User: The target is the lysozyme inhibitor LprI-like N-terminal domain-containing protein from Yersiniaceae.

Target sequence: MRMRIVALPLIFSAFFSTSPLAADKPESNCLQTAQNQAELNDCAAQTYKNADGEMNKSYKKVMDTLKSSPEKSKALLQAQRAWLKFRDADCAFLSSNSAGGSINAMNNALCLSERTTERTNSLNKIKKCDMGDPECQ

Starting minibinder: SEEDKKVLRQIRIMLKAIAETQKEIAEAIESGLSGLAVQATQLMLQAIQELFQEYLTREENGEGGEESDKLVAKVQSFMN

Predicted starting complex, target first:
């Protein structure tokens, strides 16, 4: 009965993100070293907290460049508030399949973190354009 | 025997953990949850599979008992 269990040890094709740059970038060390779900959840929460902090720094920098334009400042504030509500609702929905399980906190926090990093990139692109980058439209 | 029943129960626990983690991966991919969440759950699966392989090796060598029980508990700590 036990003879067949060792026949399938290597399914490395589970790594479908095959980009060499994505695979070479350091993952969060705590995701790789966690030894239980509680540690994974704590790691995910910290990853989100860090991403949220970076987004807030980028948002503040863009708002500083808009001080002379109250209309643009108001528009960015409204866009950011709407985006935060969407992010929270979207990640709650996307992680709803694991609701009630201990993995849900990890799933939700990592969704929030990934979306927040994407928003930071968008905010940084706005900052470049406001500084007169000719590649902006 | 009672020892055989224990080993079968422990194997069922390990196989259930693997199947549940594979299901979480598939659901995360299908829903578009996030690449980070998929990667984290794939790391969980790899860790569980390594613990199961160590368990099977110990049981084949007759080295079961308390150390095998600890391996099962480690797998279950990912499922809490």
């Amino acid at each position: 009965m036990r003879m067949r269990i060792v026949a399938l040890p290597l399914i490395f094709s589970a790594f479908f993100s095959t980009s060499p740059l994505a695979a070479d970038k350091p993952e969060s060390n705590c995701l790789q070293t966690a030894q239980n779900q509680a540690e994974l959840n704590d790691c995910a929460a910290q990853t989100y907290k860090n991403a949220d902090g970076e987004m807030n720094k980028s948002y503040k920098k863009v708002m500083d460049t808009l001080k002379s334009s109250p209309e643009k400042s108001k528009a960015l504030l409204q866009a950011q508030r709407a985006w935060l509500k969407f992010r929270d609702a979207d990640c709650a929905f996307l992680s709803s399949n694991s609701a009630g399980g201990s993995i849900n906190a990890m799933n939700n926090a990592l969704c929030l973190s990934e979306r927040t990093t994407e928003r930071t990139n968008s905010l940084n692109k706005i900052k470049k354009c406001d500084m007169g980058d000719p590649e902006c439209q | 025997s009672e020892e055989d029943k224990k080993v079968l129960r422990q194997i069922r626990i390990m196989l259930k953990a693997i199947a549940e983690t594979q299901k979480e991966i598939a659901e995360a991919i299908e829903s578009g949850l996030s690449g980070l969440a998929v990667q984290a759950t794939q790391l969980m699966l790899q860790a569980i599979q390594e613990l199961f392989q160590e368990y099977l090796t110990r049981e084949e060598n007759g080295e079961g008992g308390e150390e095998s029980d600890k391996l099962v508990a480690k797998v279950q700590s990912f499922m809490n």

All structures and binding outcomes here are computational predictions, not measurements.

The first trial is I29F/L33W/M79Q. Binder L33 packs against target L94, S95, N107 and C111, binder M79 grazes target S102, and binder I29 has no steady partner. What happens?

Expert: Predicted binding is weaker, and the binder cannot be placed with confidence. Tryptophan may be too bulky for the leucine's site, though the three edits cannot be separated.

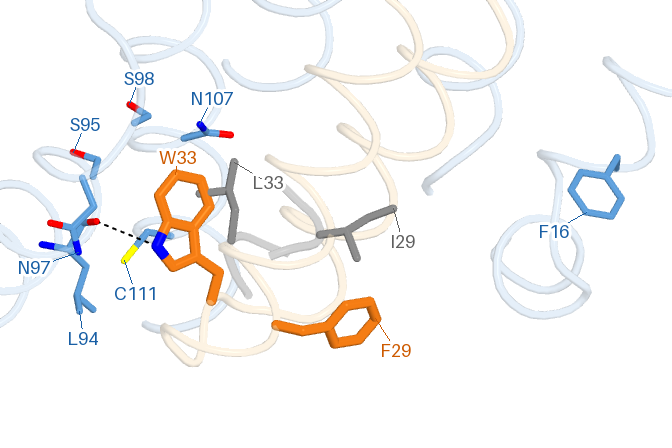
L33W and I29F, with old side chains gray, new ones orange and target residues, including L94, S95, N107 and C111, blue. Throughout, dashed lines are the polar contacts of just the one model drawn; the text counts only contacts that most of the models share.

User: What about L33N/M44S/N80H? Besides L33, this changes binder M44, which rests on target L40 and I103, and binder N80, whose backbone hydrogen-bonds to target S102.

Expert: The combination is expected to reduce affinity, so the starting design stays. No reliable pose emerges. Replacing two hydrophobic side chains with polar ones plausibly costs packing.

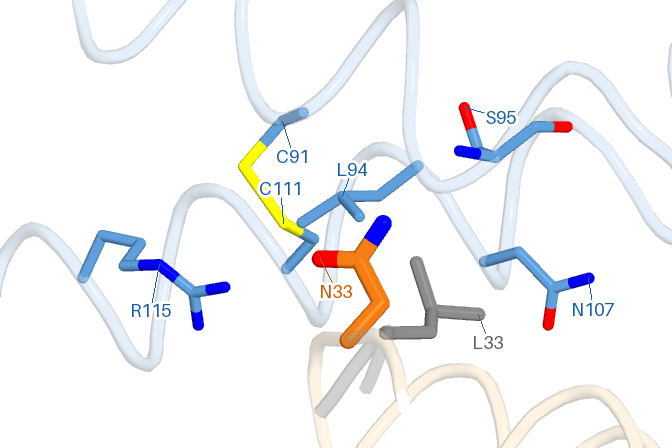
L33N overlaid on the earlier pose, near target L94, S95, N107 and C111.

User: And Q39K/L43Y? Binder Q39 has no steady contact, while binder L43 lies against target L31 and Q32.

Expert: Predicted binding is stronger, making this the best design so far. Y43 keeps both contacts and hydrogen-bonds to the backbone of target D24. Binder S34 gains a bond to the backbone of target L110 and contact with C111. Tyrosine probably helps by combining a packing ring with a polar tip, though it is not tested alone here.

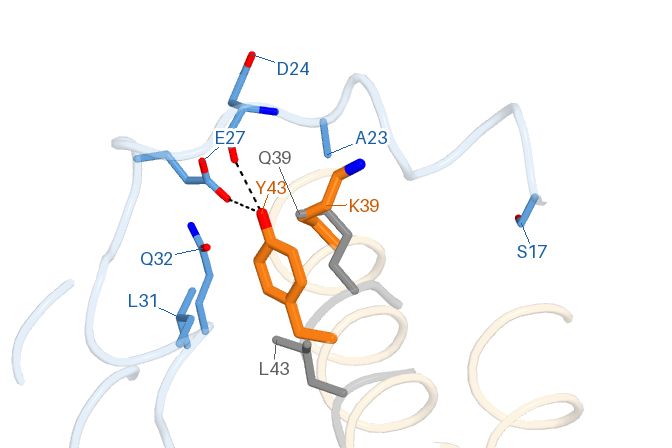
L43Y and Q39K, with target D24, E27, L31 and Q32.

User: What does F78L do? This third-helix phenylalanine sits against target Q35, N36 and L40.

Expert: It is predicted to destabilize the complex and is dropped. The pose becomes uncertain, perhaps because leucine cannot cover the same surface as the broad ring.

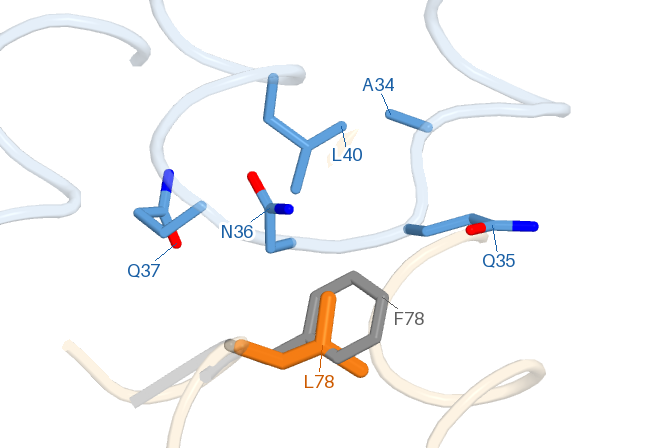
F78L beside target Q35, N36 and L40.

User: How does D4F/S34Y fare? Binder D4 touches target M1, and binder S34, in a loop, meets target L110, C111 and E114.

Expert: Predicted binding is much weaker, and neither edit is kept. There is no dependable pose to inspect, but tyrosine could crowd the loop where serine fits closely.

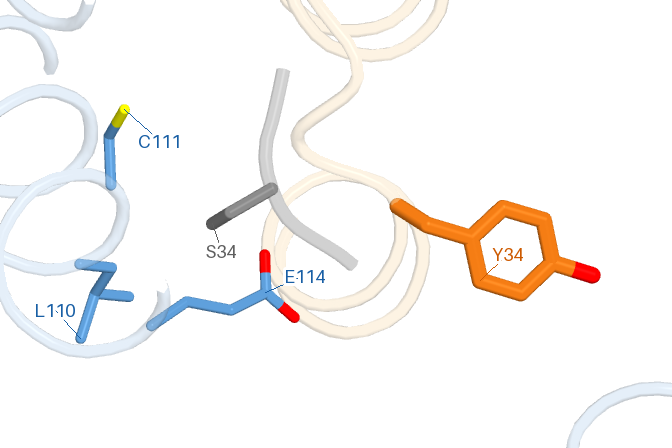
S34Y overlaid on the earlier pose, with target L110, C111 and E114.

User: What about L36Y? This leucine, early in the binder's second helix, leans on target L110.

Expert: The edit is predicted to be severely damaging, so leucine stays. With no credible placement, one can only infer that the larger, more polar ring fits poorly there.

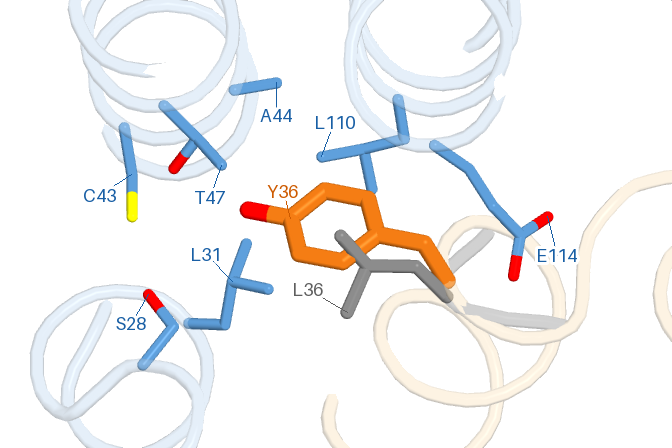
L36Y superimposed on the earlier pose, near target L31, L110 and E114.

User: And S31Y/S77N/M79T? Binder S31 brushes target L94 and N97, binder S77 shares a backbone hydrogen bond with target Q37, and binder M79 grazes target S102.

Expert: This set is expected to reduce affinity sharply and is discarded. The binder's position is unresolved, and the contacts do not reveal which edit is responsible.

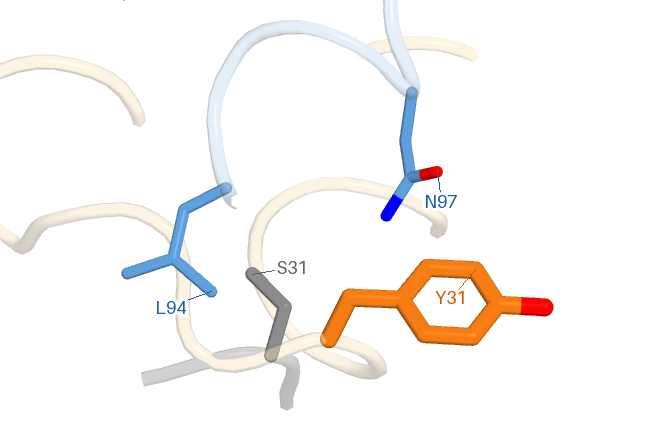
S31Y with target L94 and N97.

User: What follows from L36A/A37I/M44V? Binder L36 and A37 both touch target L110, and binder M44 touches target L40.

Expert: Predicted binding is far weaker, so these are dropped too. No pose is trustworthy. Shrinking two side chains and enlarging another may spoil the fit, and beta-branched isoleucine and valine also favor helices less.

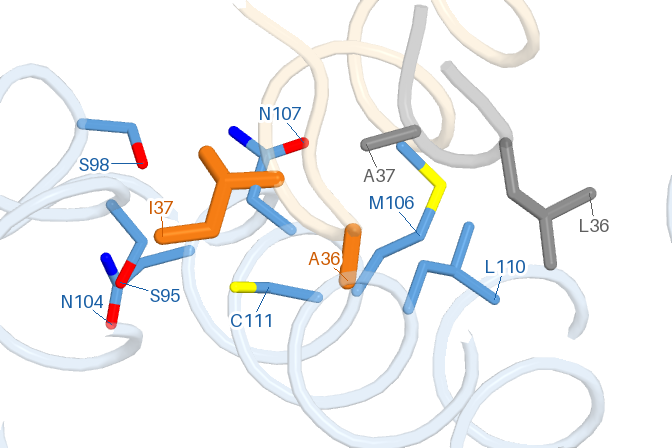
L36A and A37I overlaid on the earlier pose, near target M106, N107 and L110.

User: What about K39Q, which restores the original glutamine? The lysine has no steady target contact.

Expert: The reversal is predicted to be advantageous and is carried forward. Q39 has no steady partner either, although the backbone of binder L36 gains a hydrogen bond to target E114. Direct contacts do not explain the gain. L43Y is now the only difference from the start, so it earns credit for the earlier improvement.

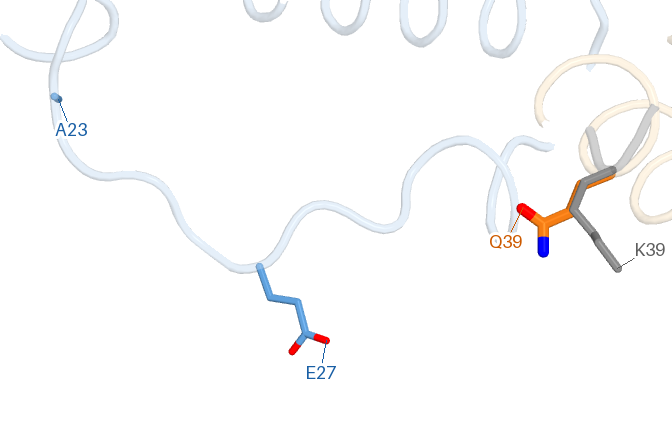
K39Q with target A23 and E27.

User: How about G35I/L36I? Both binder residues hydrogen-bond to target E114 through their backbones, and L36 also meets target L110.

Expert: The pair is predicted to destabilize the complex greatly and is not kept. No convincing arrangement appears. Branched side chains may stop the start of this helix from approaching the glutamate.

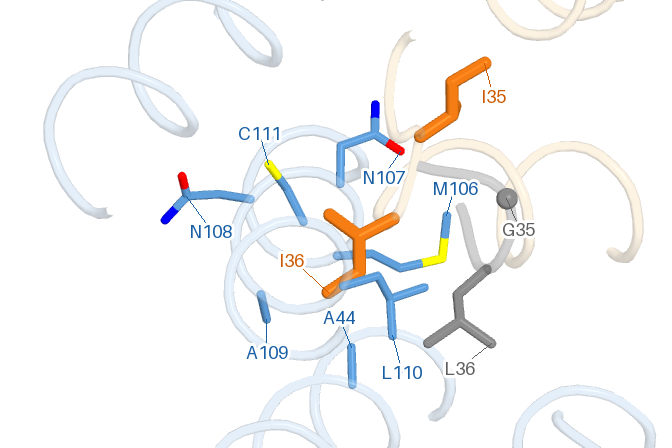
G35I and L36I superimposed on the earlier pose, near target M106, N107 and L110.

User: And Y43N/S77Y? Binder Y43 covers target L31 and Q32, while binder S77 has its backbone bond to target Q37.

Expert: A large reduction in affinity is expected, so both are rejected. The pose is uncertain. Losing the ring at position 43 could remove packing, while adding one at 77 could cause crowding.

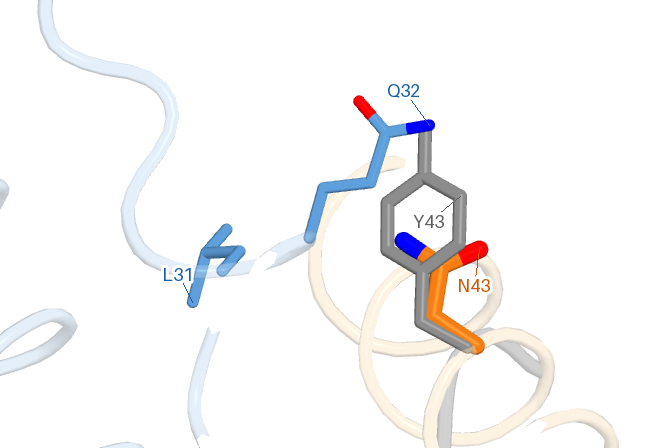
Y43N overlaid on the earlier pose, beside target L31 and Q32.

User: What does E27R/F78N do? Binder E27 only skims target N97, and binder F78 rests on target Q35, N36 and L40.

Expert: Predicted binding is much weaker, and the best design so far stands. The binder shifts: its R27 and S31 engage target N97, but its N78 makes only glancing contacts. Its loop also loses packing on target C111 and the bond from S34 to target E114. Given the F78L result, the missing ring is the likelier cause.

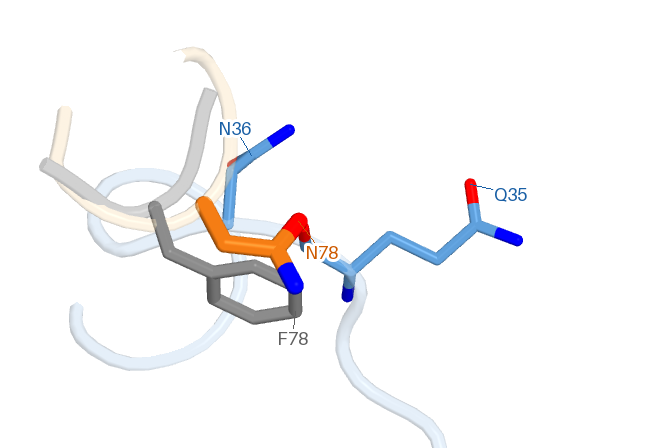
F78N with target Q35 and N36, the old binder overlaid on the new pose.

User: What about M44K? The methionine lies against target L40.

Expert: This edit is expected to enhance affinity and joins the best design so far. K44 still touches target L40 and adds a hydrogen bond to Q37. Binder S31 and Y43 gain bonds to target N97 and Q32, respectively, while packing on target C111 and the bond from binder L36 to target E114 disappear. Lysine probably suits this site because its carbon chain packs while its amine reaches a polar partner.

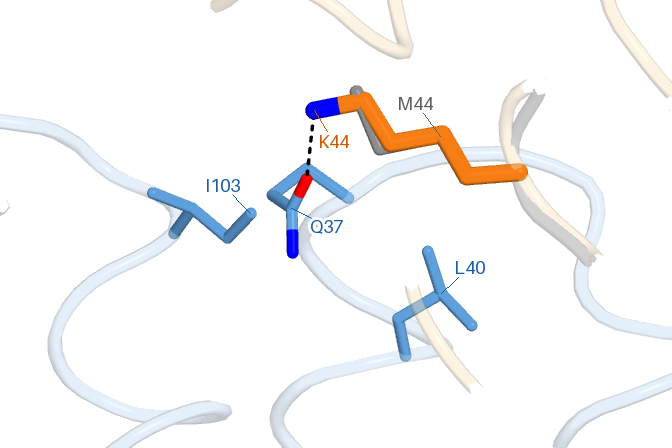
M44K with target Q37, L40 and I103, the old binder overlaid on the new pose.

User: And E27Q/L56M/F78L? Binder E27 and L56 lightly touch target N97 and I5, respectively, and binder F78 spans target A34, Q35, N36 and L40.

Expert: Together they are predicted to be very damaging and are left behind. In a shifted pose, L78 retains only target Q35, Q27 still skims target N97, and M56 has no steady contact. Binder K44 leaves target L40, and binder S31 and S34 lose bonds to target N97 and E114. Removing the ring again looks costly.

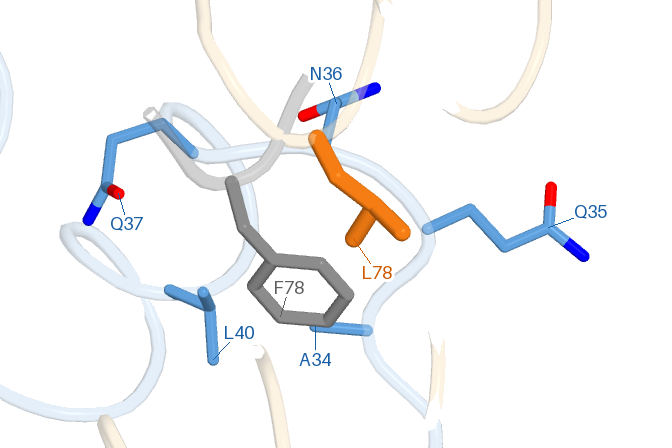
F78L with target A34, Q35, N36, Q37 and L40.

User: How does E3D/S31E/F78Y fare? Binder E3 has no steady partner, binder S31 hydrogen-bonds to target N97, and binder F78 covers the same patch.

Expert: Predicted binding is far weaker, so none is retained. The binder adopts a different pose, with D3 and Y78 lacking steady contacts and the E31 backbone bonding to target Y59. The added hydroxyl may not fit, but the new charge at 31 could also be responsible.

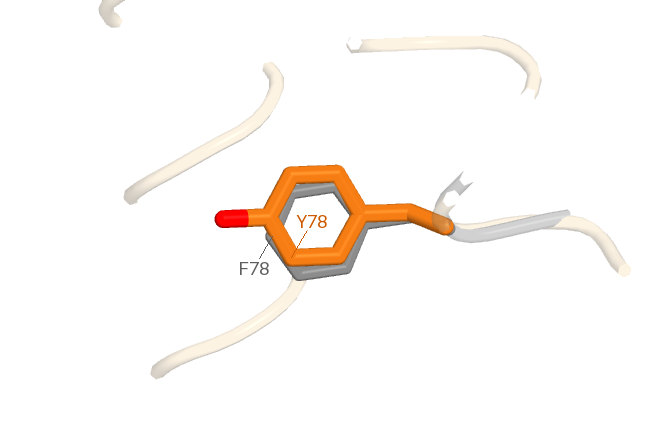
F78Y, with the old binder overlaid on the new pose and no target residue near enough to draw.

User: What about E24Q? This first-helix glutamate rests against target I103.

Expert: It is predicted to be tolerated, with essentially no change, and is not adopted. Q24 makes the same contact, suggesting that the charge matters little.

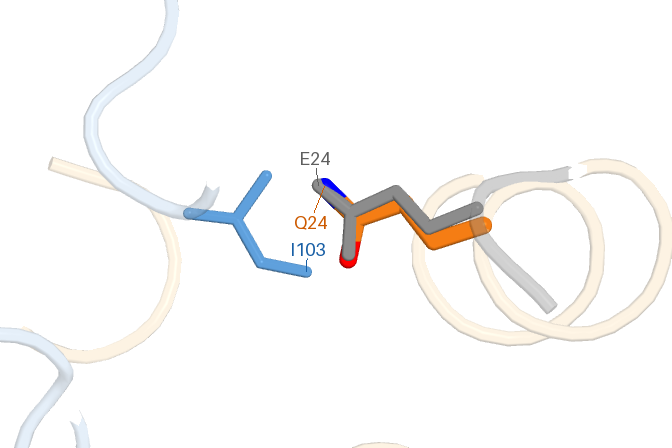
E24Q beside target I103.

User: And E24Q/S31V/E59R? Binder E24 touches target I103, binder S31 bonds to target N97, and binder E59 grazes target R2.

Expert: This combination is predicted to stabilize the complex, and all three are carried forward. Q24 keeps its contact, V31 just brushes target L94 and N97, and R59 has no steady partner. The backbones of binder G32 and L36 gain bonds to target R115 and E114, and binder L33 regains target C111, though binder S34 loses its bond to target L110. Valine may reposition the adjoining loop, but its contribution is not isolated.

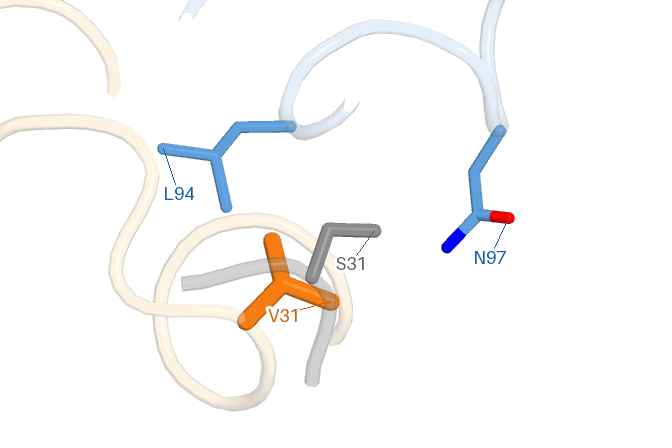
S31V with target L94 and N97.

User: What does D4F do alone? The aspartate now makes only slight contact with target M1.

Expert: Predicted binding is about the same, so D4 stays. F4 finds no steady partner. This points to S34Y as the problem in D4F/S34Y, although the surrounding design has changed since.

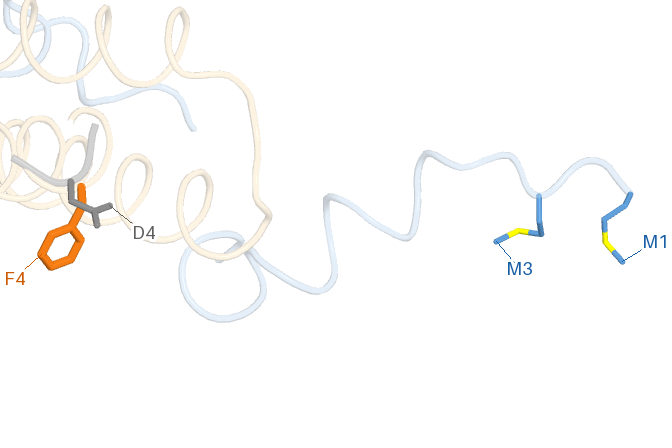
D4F with target M1 and M3.

User: How about L8M/T41W/R59W? Binder L8 meets target M3, binder T41 skims target I103 and M106, and binder R59 has no steady contact.

Expert: These are expected to reduce affinity greatly and are not kept. W41 packs against target I103 and M106 and hydrogen-bonds to N107, while W59 reaches target I5. However, M8 loses target M3, binder Q24 leaves target I103, and binder G32 loses its bond to target R115. Bulk at position 41 may disturb neighboring contacts even as it makes its own.

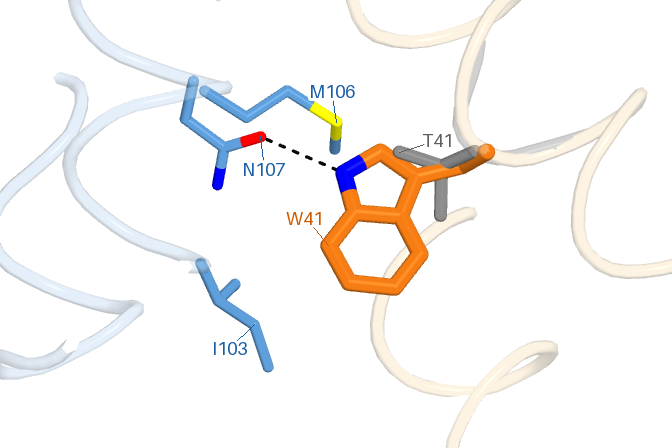
T41W with target I103, M106 and N107.

User: Which design is best overall, and what does this target want?

Expert: The best carries E24Q/S31V/L43Y/M44K/E59R, with a confidently modelled interface and far stronger predicted binding than the start.

Final sequence: SEEDKKVLRQIRIMLKAIAETQKQIAEAIEVGLSGLAVQATQYKLQAIQELFQEYLTRRENGEGGEESDKLVAKVQSFMN

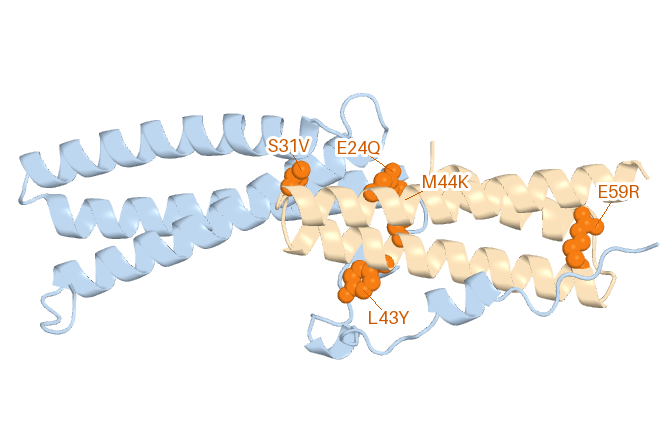
The final complex, with the target pale blue, the binder pale orange and side chains that differ from the start as orange spheres.

The predictions favor a close-fitting binder segment from G32 to A37. Its backbone bonds to target E114 and R115, its L33 lies against target L94, S95, N107 and C111, and its L36 and A37 cover target L110. Small residues appear preferable at binder positions 34, 35 and 37, and leucine at 33 and 36.

Further along the binder, they favor side chains that pack and offer a polar tip: tyrosine at 43 against target L31 and Q32, and lysine at 44 against target L40 and Q37. They also favor phenylalanine at 78, beside the backbone bond from binder S77 to target Q37.

The clearest predicted liabilities are F78L and L36Y, each damaging alone. Combined edits also suggest avoiding other replacements of binder F78, large rings at 34 or 41, and short side chains at 43 or 44.